Designing a minibinder against a DUF1918 domain-containing protein

The target, a DUF1918 domain-containing protein from Nocardiaceae: MHAEPGDWLVVKGTIVDTPDDVGQIVEVRQADGGTPYRVRWLRNDHEALLFPGPDAHVVTAADKLKADSHEQSRIAELQQAIARQPQARRA

The starting design, an 82-residue minibinder: GRIIRARLRSVLTKKFLTFTFYFDGEEYEVEFPLPENYSEEIYEEYKDIAIRYFPIEKGLENYIVYELRQNENDFEIILERQ

Predicted complex (target, then binder):
């Protein structure tokens, strides 16, 4: 596993109805980008030193930004579709 | 001084095993995602790793873990400066 500060860590939920945890990697101790990572979790804004397991993967800062931009565009399209729903004769 | 005392607790959730060190009025956490085949052997391995990293993360590199005392719900870690 390789990461740089600013990259993101995603820990997959392993049980039904358990959401993924997403955190930003704020510090990488190893010069080769190896574990462990200091991670700030989005859910609670708490930092921990994490030793990631096989259910975790790194998303680069660039890829995260791209994915967030696509999701924002998708949400905006849905909001526009809802706003264009016909209303009875009122404008 | 020459002797440092910290307290260590662990919490197991559905996703993580978290080791929390209490030292100098502050908390420091080390976390491991749980494998599907979690066991006492894996717990001990993760605990050993967390204990090794605690002094490094606190700038106590000149301290060595001298003793680990198990209490009912936690551990007392005693470090001695070399």

The binder's third strand pairs, backbone to backbone, with the target strand that carries Ala48, Leu49, Leu50 and Phe51. On one side, the binder's second strand and a neighbouring loop reach the target's Val11, Asp21 and Trp41. On the other, the binder's first helix meets the target's Leu49, Phe51, Pro36, Arg29 and Arg38. All structures and binding outcomes here are computed, not measured.

1. Problem: Is the F32I mutant predicted to be better, worse or tied with the starting design? Solution: Worse. The binder's Phe32, in the pairing strand, rests against the target's Phe51. With isoleucine there, no reliable complex emerges. A smaller, branched side chain may be a poor substitute for one aromatic ring lying against another.

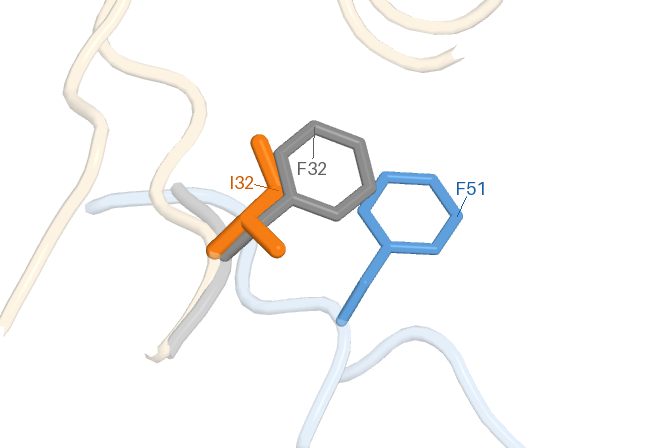
F32I beside the target's Phe51, with the old side chain gray, the new one orange and target residues blue. In every panel, a dashed line is a polar contact in that particular model; the text follows the consensus of the predictions, so the two can differ.

2. Problem: Would E29L be expected to mature affinity? Solution: Yes, predicted affinity rises, and this mutant becomes the best design so far. In the binder's pairing strand, Leu29 touches the target's Ala48 and forms a backbone hydrogen bond with its Leu49, just as Glu29 does. Since the partners are unchanged, the gain may come from leucine making a better nonpolar neighbour for alanine's methyl group.

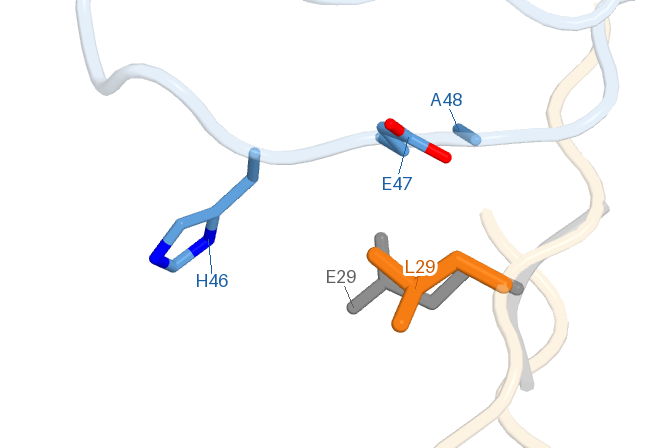
E29L with the target's His46, Glu47 and Ala48.

3. Problem: After E57K, does the modelled binder attach better than before? Solution: No, far less well. Glu57, on the binder's first helix, forms salt bridges with the target's Arg29 and Arg38 and touches its Leu49, though it also lies near the like-charged Glu27. The lysine mutant cannot be placed with confidence, plausibly because it brings a positive charge toward the arginines.

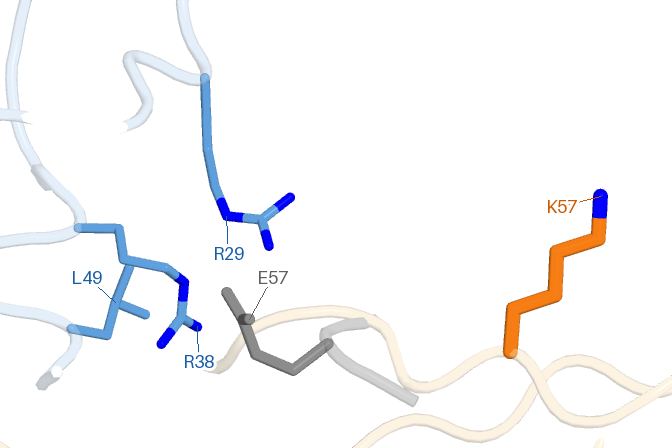
E57K, laid onto the earlier design's pose, with the target's Arg29, Arg38 and Leu49.

4. Problem: What is the net effect of E57N on predicted binding? Solution: Essentially none, so Glu57 stays. Asparagine gives up the salt bridges and only grazes the target's Arg29, Arg38 and Leu49, while the binder's Tyr28 gains contact with Leu49. The bridges are apparently dispensable in this design, perhaps because removing the charge also ends the repulsion from the target's Glu27.

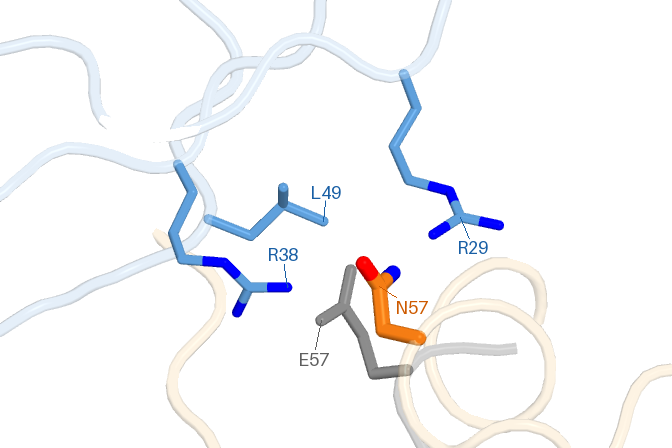
E57N with the target's Arg29, Arg38 and Leu49.

5. Problem: Which is predicted to bind more strongly, E31D or the best design so far? Solution: Neither; they look equivalent, and Glu31 is kept. From the middle of the binder's pairing strand, it hydrogen-bonds to the target's Trp41, touches Ala48 and makes backbone bonds with Leu49 and Phe51. Aspartate preserves all of this, and the binder's Val30 picks up contact with Leu49. A shorter acid seems to serve equally well.

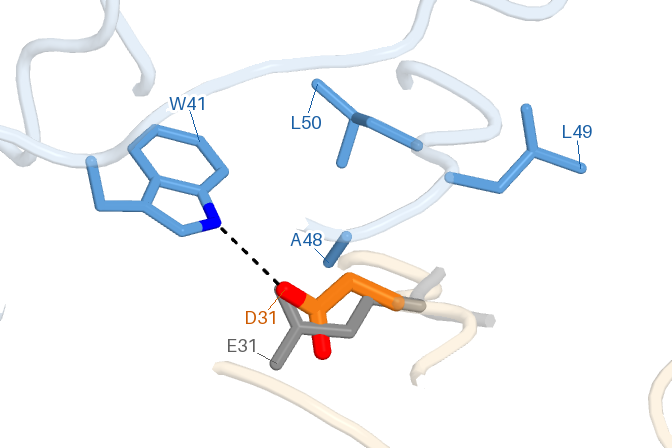
E31D with the target's Trp41, Ala48, Leu49 and Leu50.

6. Problem: Does the prediction tag E31Y as better, worse or a tie? Solution: Much worse. A bulky ring replaces the binder's hydrogen-bond partner for the target's Trp41, and the model finds no convincing arrangement of the chains. Tyrosine may be too large to fit here while the backbones stay paired.

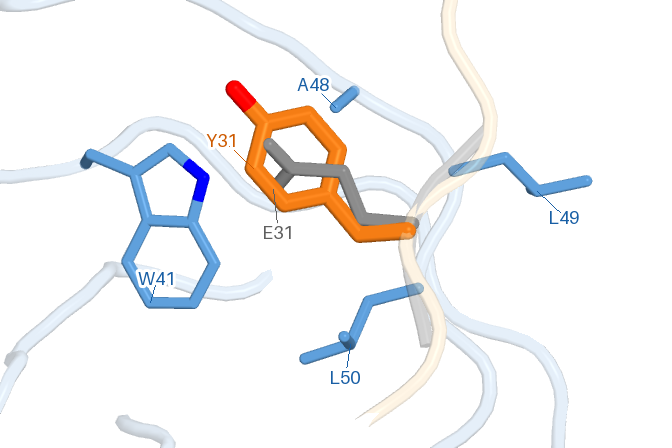
E31Y with the target's Trp41, Ala48, Leu49 and Leu50.

7. Problem: Would I49Y count as an affinity-maturing replacement? Solution: No, it erodes predicted affinity. The binder's Ile49, on the first helix, sits against the target's Phe51. With tyrosine, the binding position becomes uncertain. The larger, partly polar side chain may crowd a spot that compact isoleucine fills well.

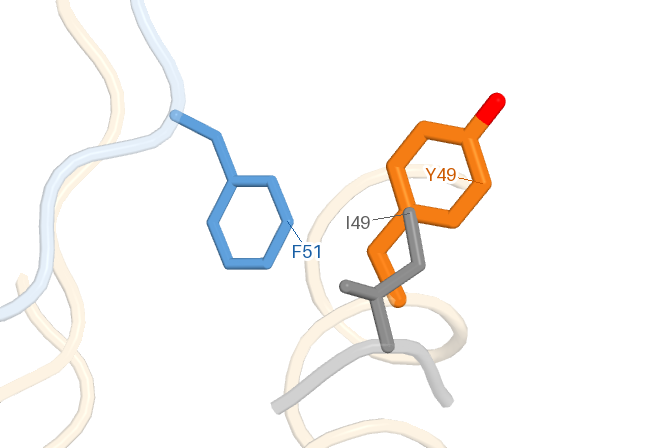
I49Y beside the target's Phe51.

8. Problem: Is the binder expected to hold the target better after F16V? Solution: No, less well. Phe16 extends from the binder's second strand to the target's Asp21 and Trp41. The valine mutant yields no dependable complex. Valine is also hydrophobic, but probably lacks the reach and flat face needed to cover this patch.

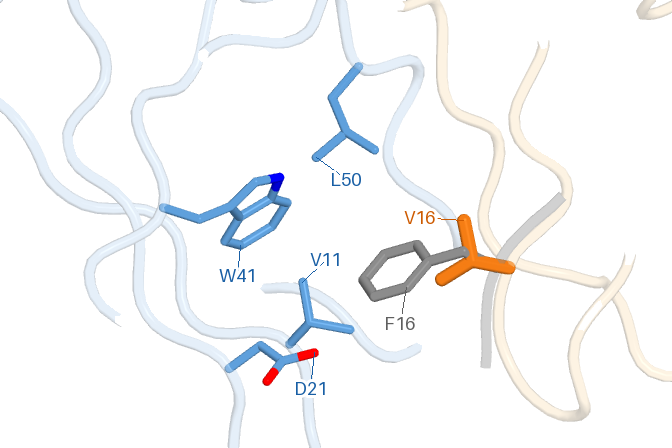
F16V with the target's Val11, Asp21, Trp41 and Leu50.

9. Problem: What does E31W do to computed binding overall? Solution: It brings a large net loss. As with tyrosine, the model cannot settle on a complex, so the contacts that the binder's Glu31 makes with the target's Trp41 and pairing strand have no trustworthy counterpart. Together, these aromatic replacements suggest that room is limited.

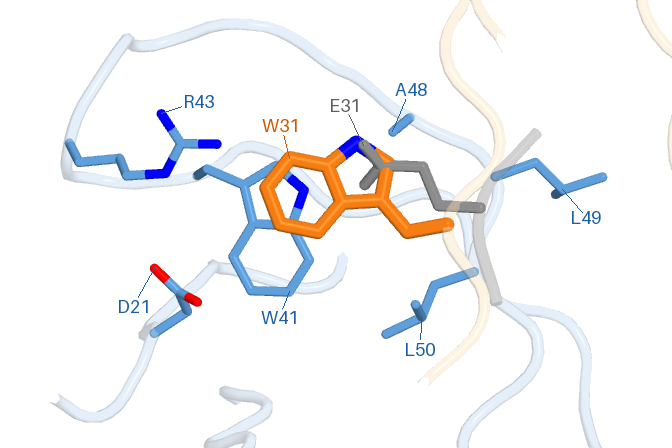
E31W with nearby target residues, including Asp21, Trp41, Arg43 and Leu50.

10. Problem: How does E31Q rank against the best design so far? Solution: The mutant is predicted to bind more strongly and is carried forward, giving E29L+E31Q. Gln31 retains the hydrogen bond to the target's Trp41, the contact with Ala48 and the backbone pairing, while the binder's Lys15 now presses against the target's Asp21. Glutamine has nearly glutamate's shape, and a neutral amide is likely easier than either acid to shield from water.

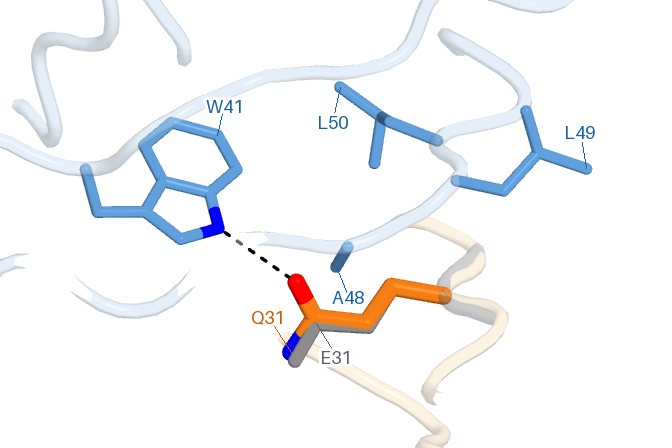
E31Q with the target's Trp41, Ala48, Leu49 and Leu50.

11. Problem: Is E61R better, worse or a tie in the model? Solution: A tie, and the replacement is not kept. Position 61 lies in a binder loop, where neither glutamate nor arginine makes lasting contact with the target. That probably explains why even a charge reversal matters so little.

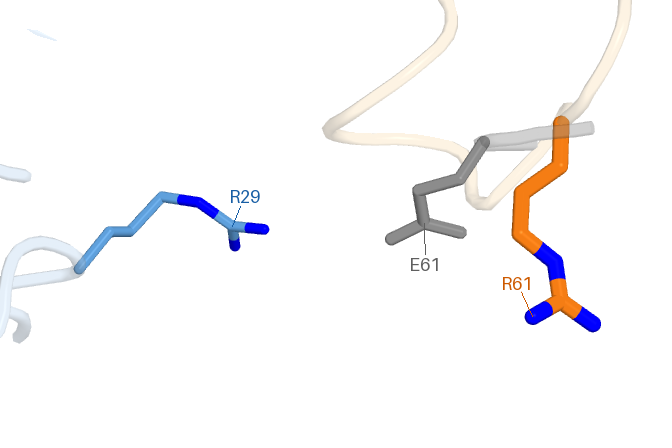
E61R with the target's Arg29.

12. Problem: Is P33Y predicted to mature affinity? Solution: Yes, by a large margin, and it joins the best design so far. Pro33, in the binder's pairing strand, touches the target's Leu50, Pro52 and Gly53. Tyr33 gives up Leu50 but lies along the loop from Pro52 to Asp55 and adds a backbone hydrogen bond with Phe51. The binder's Lys15 also gains contact with the target's Thr14. Unlike proline, tyrosine has a backbone NH to donate, so longer strand pairing and broader loop coverage may both contribute.

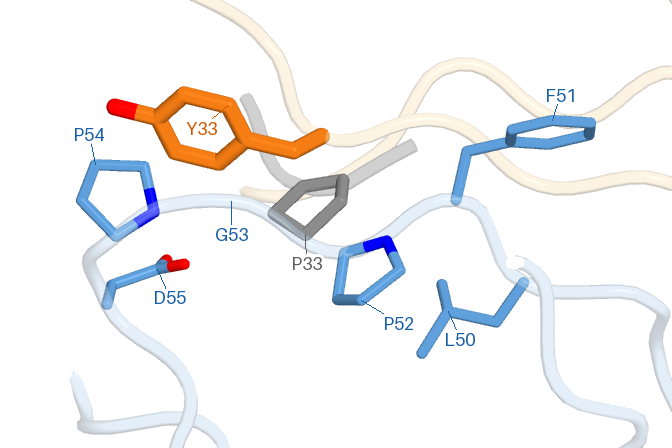
P33Y with the target's stretch from Leu50 to Asp55.

13. Problem: Does Y53E make the modelled binder attach better? Solution: No, it attaches far less well. Tyr53, on the binder's first helix, lies against the target's Arg29, Pro36, Leu49 and Phe51. Glutamate forms a salt bridge with Arg29 and still touches Leu49 and Phe51, but loses Pro36. Elsewhere, the binder's Tyr33 gains a hydrogen bond to the target's Asp55, and its Glu57 meets the target's Leu49. These additions apparently cannot repay swapping a ring for a charge on a largely hydrophobic surface.

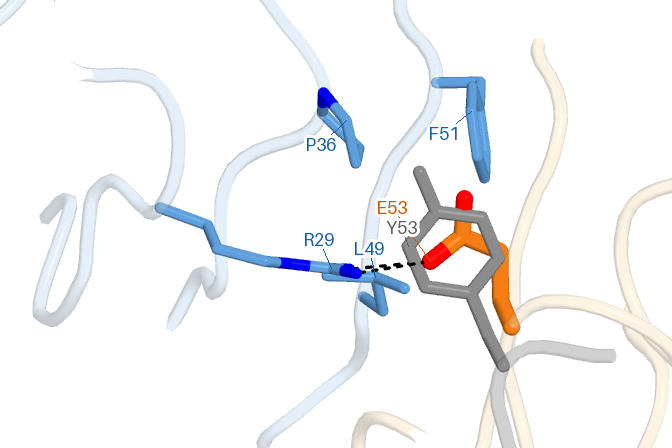
Y53E with the target's Arg29, Pro36, Leu49 and Phe51.

14. Problem: What net change in binding is expected from E57S? Solution: A large loss. The binder's Glu57 now has a salt bridge to the target's Arg29, whereas serine merely brushes Arg38 and Leu49. The binder's Ile56 meets Arg29, and its Tyr33 bonds to the target's Asp55. Asparagine is tolerated in an earlier design, so the missing charge may not be the whole story: serine could be too small, or the intervening replacements may have changed what this position needs.

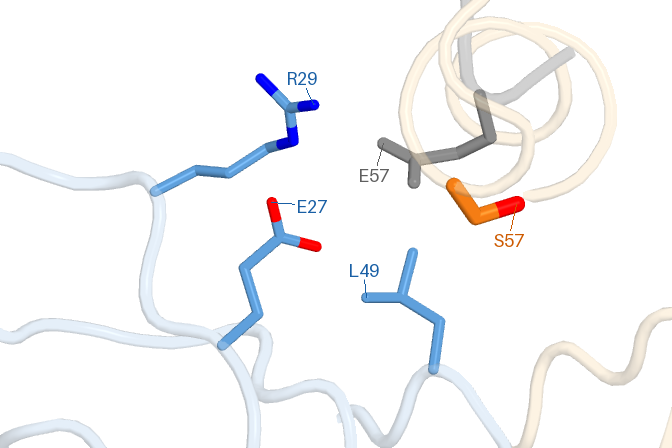
E57S with the target's Glu27, Arg29 and Leu49.

15. Problem: Which binds more strongly in the prediction, F23L or the best design so far? Solution: The best design so far. Neither side chain at this position in the binder's second strand keeps contact with the target. The mutant even gains a bond from its Tyr33 to the target's Asp55 and a contact from its Glu57 to the target's Leu49. The contacts do not explain the loss, which might arise within the binder's own fold.

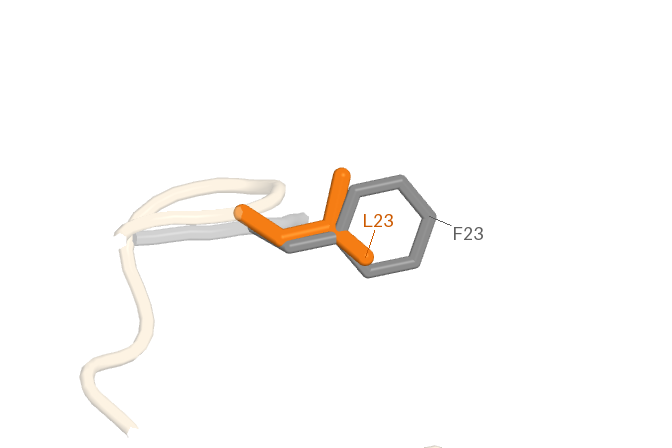
F23L, with no target residue close enough to be drawn.

16. Problem: Should F32Y be tagged better, worse or tied for predicted binding? Solution: Far worse. The binder's Tyr32 still rests on the target's Phe51, while contact with the target's Val11 passes from the binder's Phe16 to its Tyr33. The added hydroxyl may be hard to accommodate and nudge the interface. Given the isoleucine result, both ring shape and nonpolar character seem to matter.

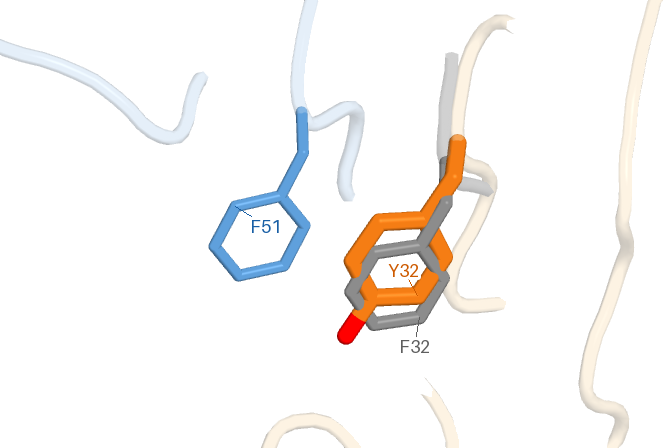
F32Y beside the target's Phe51.

17. Problem: Would L29P mature affinity in the model? Solution: No, it sharply erodes predicted affinity. The binder's Pro29 still touches the target's Ala48 and keeps a backbone bond with Leu49, so the contacts alone do not account for the drop. Proline has no backbone NH and restricts the chain's angles, which could strain the pairing strand.

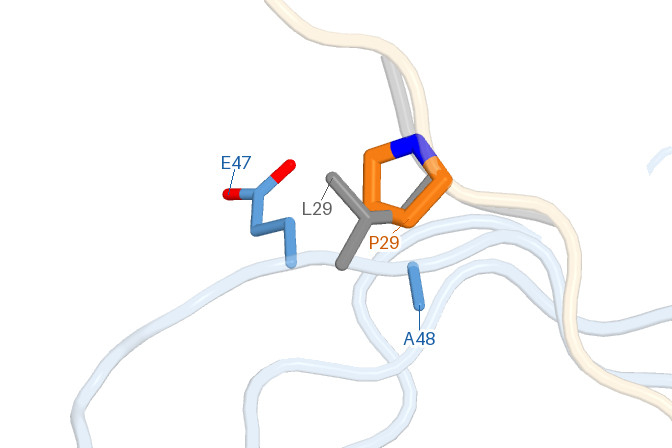
L29P with the target's Glu47 and Ala48.

18. Problem: After L29I, is the binder predicted to attach better? Solution: No, far less well. Ile29 keeps leucine's contacts with the target's Ala48 and Leu49. The binder's Tyr28 gains the target's Leu49, and the target's Val11 again trades the binder's Phe16 for Tyr33. These shifts give no clear explanation. Isoleucine branches closer to the backbone, so the precise shape may count as well as hydrophobicity.

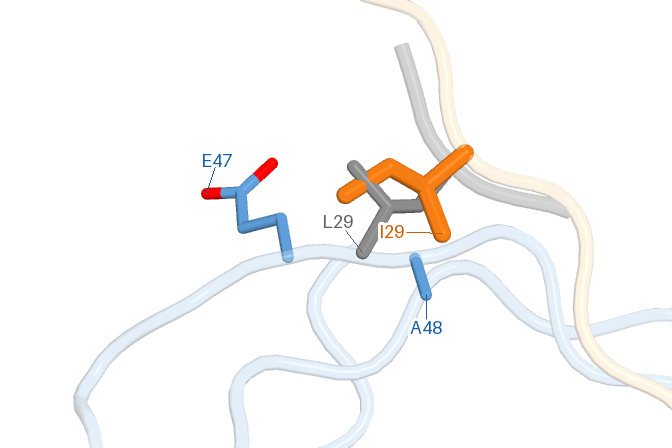
L29I with the target's Glu47 and Ala48.

The best design overall is E29L+E31Q+P33Y. It has a confidently modelled interface and is predicted to bind far better than the starting design.

Its sequence: GRIIRARLRSVLTKKFLTFTFYFDGEEYLVQFYLPENYSEEIYEEYKDIAIRYFPIEKGLENYIVYELRQNENDFEIILERQ

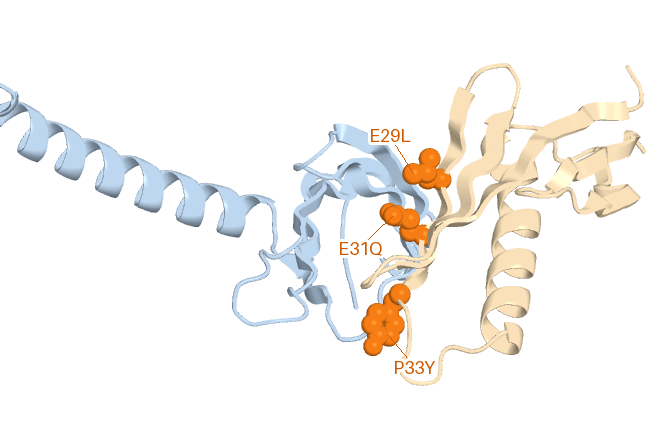
The final complex, with the target pale blue, the binder pale orange and the side chains that differ from the start shown as orange spheres.

The predictions favor a binder whose strand pairs with the target's Leu49 and Phe51. Along that binder strand, they prefer leucine at 29 beside the target's Ala48, a modestly sized neutral hydrogen-bonding residue at 31 (glutamine) for Trp41, and tyrosine at 33 to extend the pairing and cover the Pro52 to Asp55 loop.

They also favor surrounding the target's Phe51 with the binder's Val30, Phe32, Ile49 and Tyr53, and keeping the binder's Phe16 against the target's Val11 and Trp41. Binder Lys15 supplies a salt bridge to the target's Asp21, though no mutant tests it. Binder position 57, facing the target's Arg29, suits glutamate, with asparagine comparable in an earlier design.

In the binder, the predictions argue against proline or isoleucine at 29, large aromatics at 31, isoleucine or tyrosine at 32, tyrosine at 49, glutamate at 53, and lysine or serine at 57. They also discourage shrinking Phe16, or even Phe23, which lies away from the interface.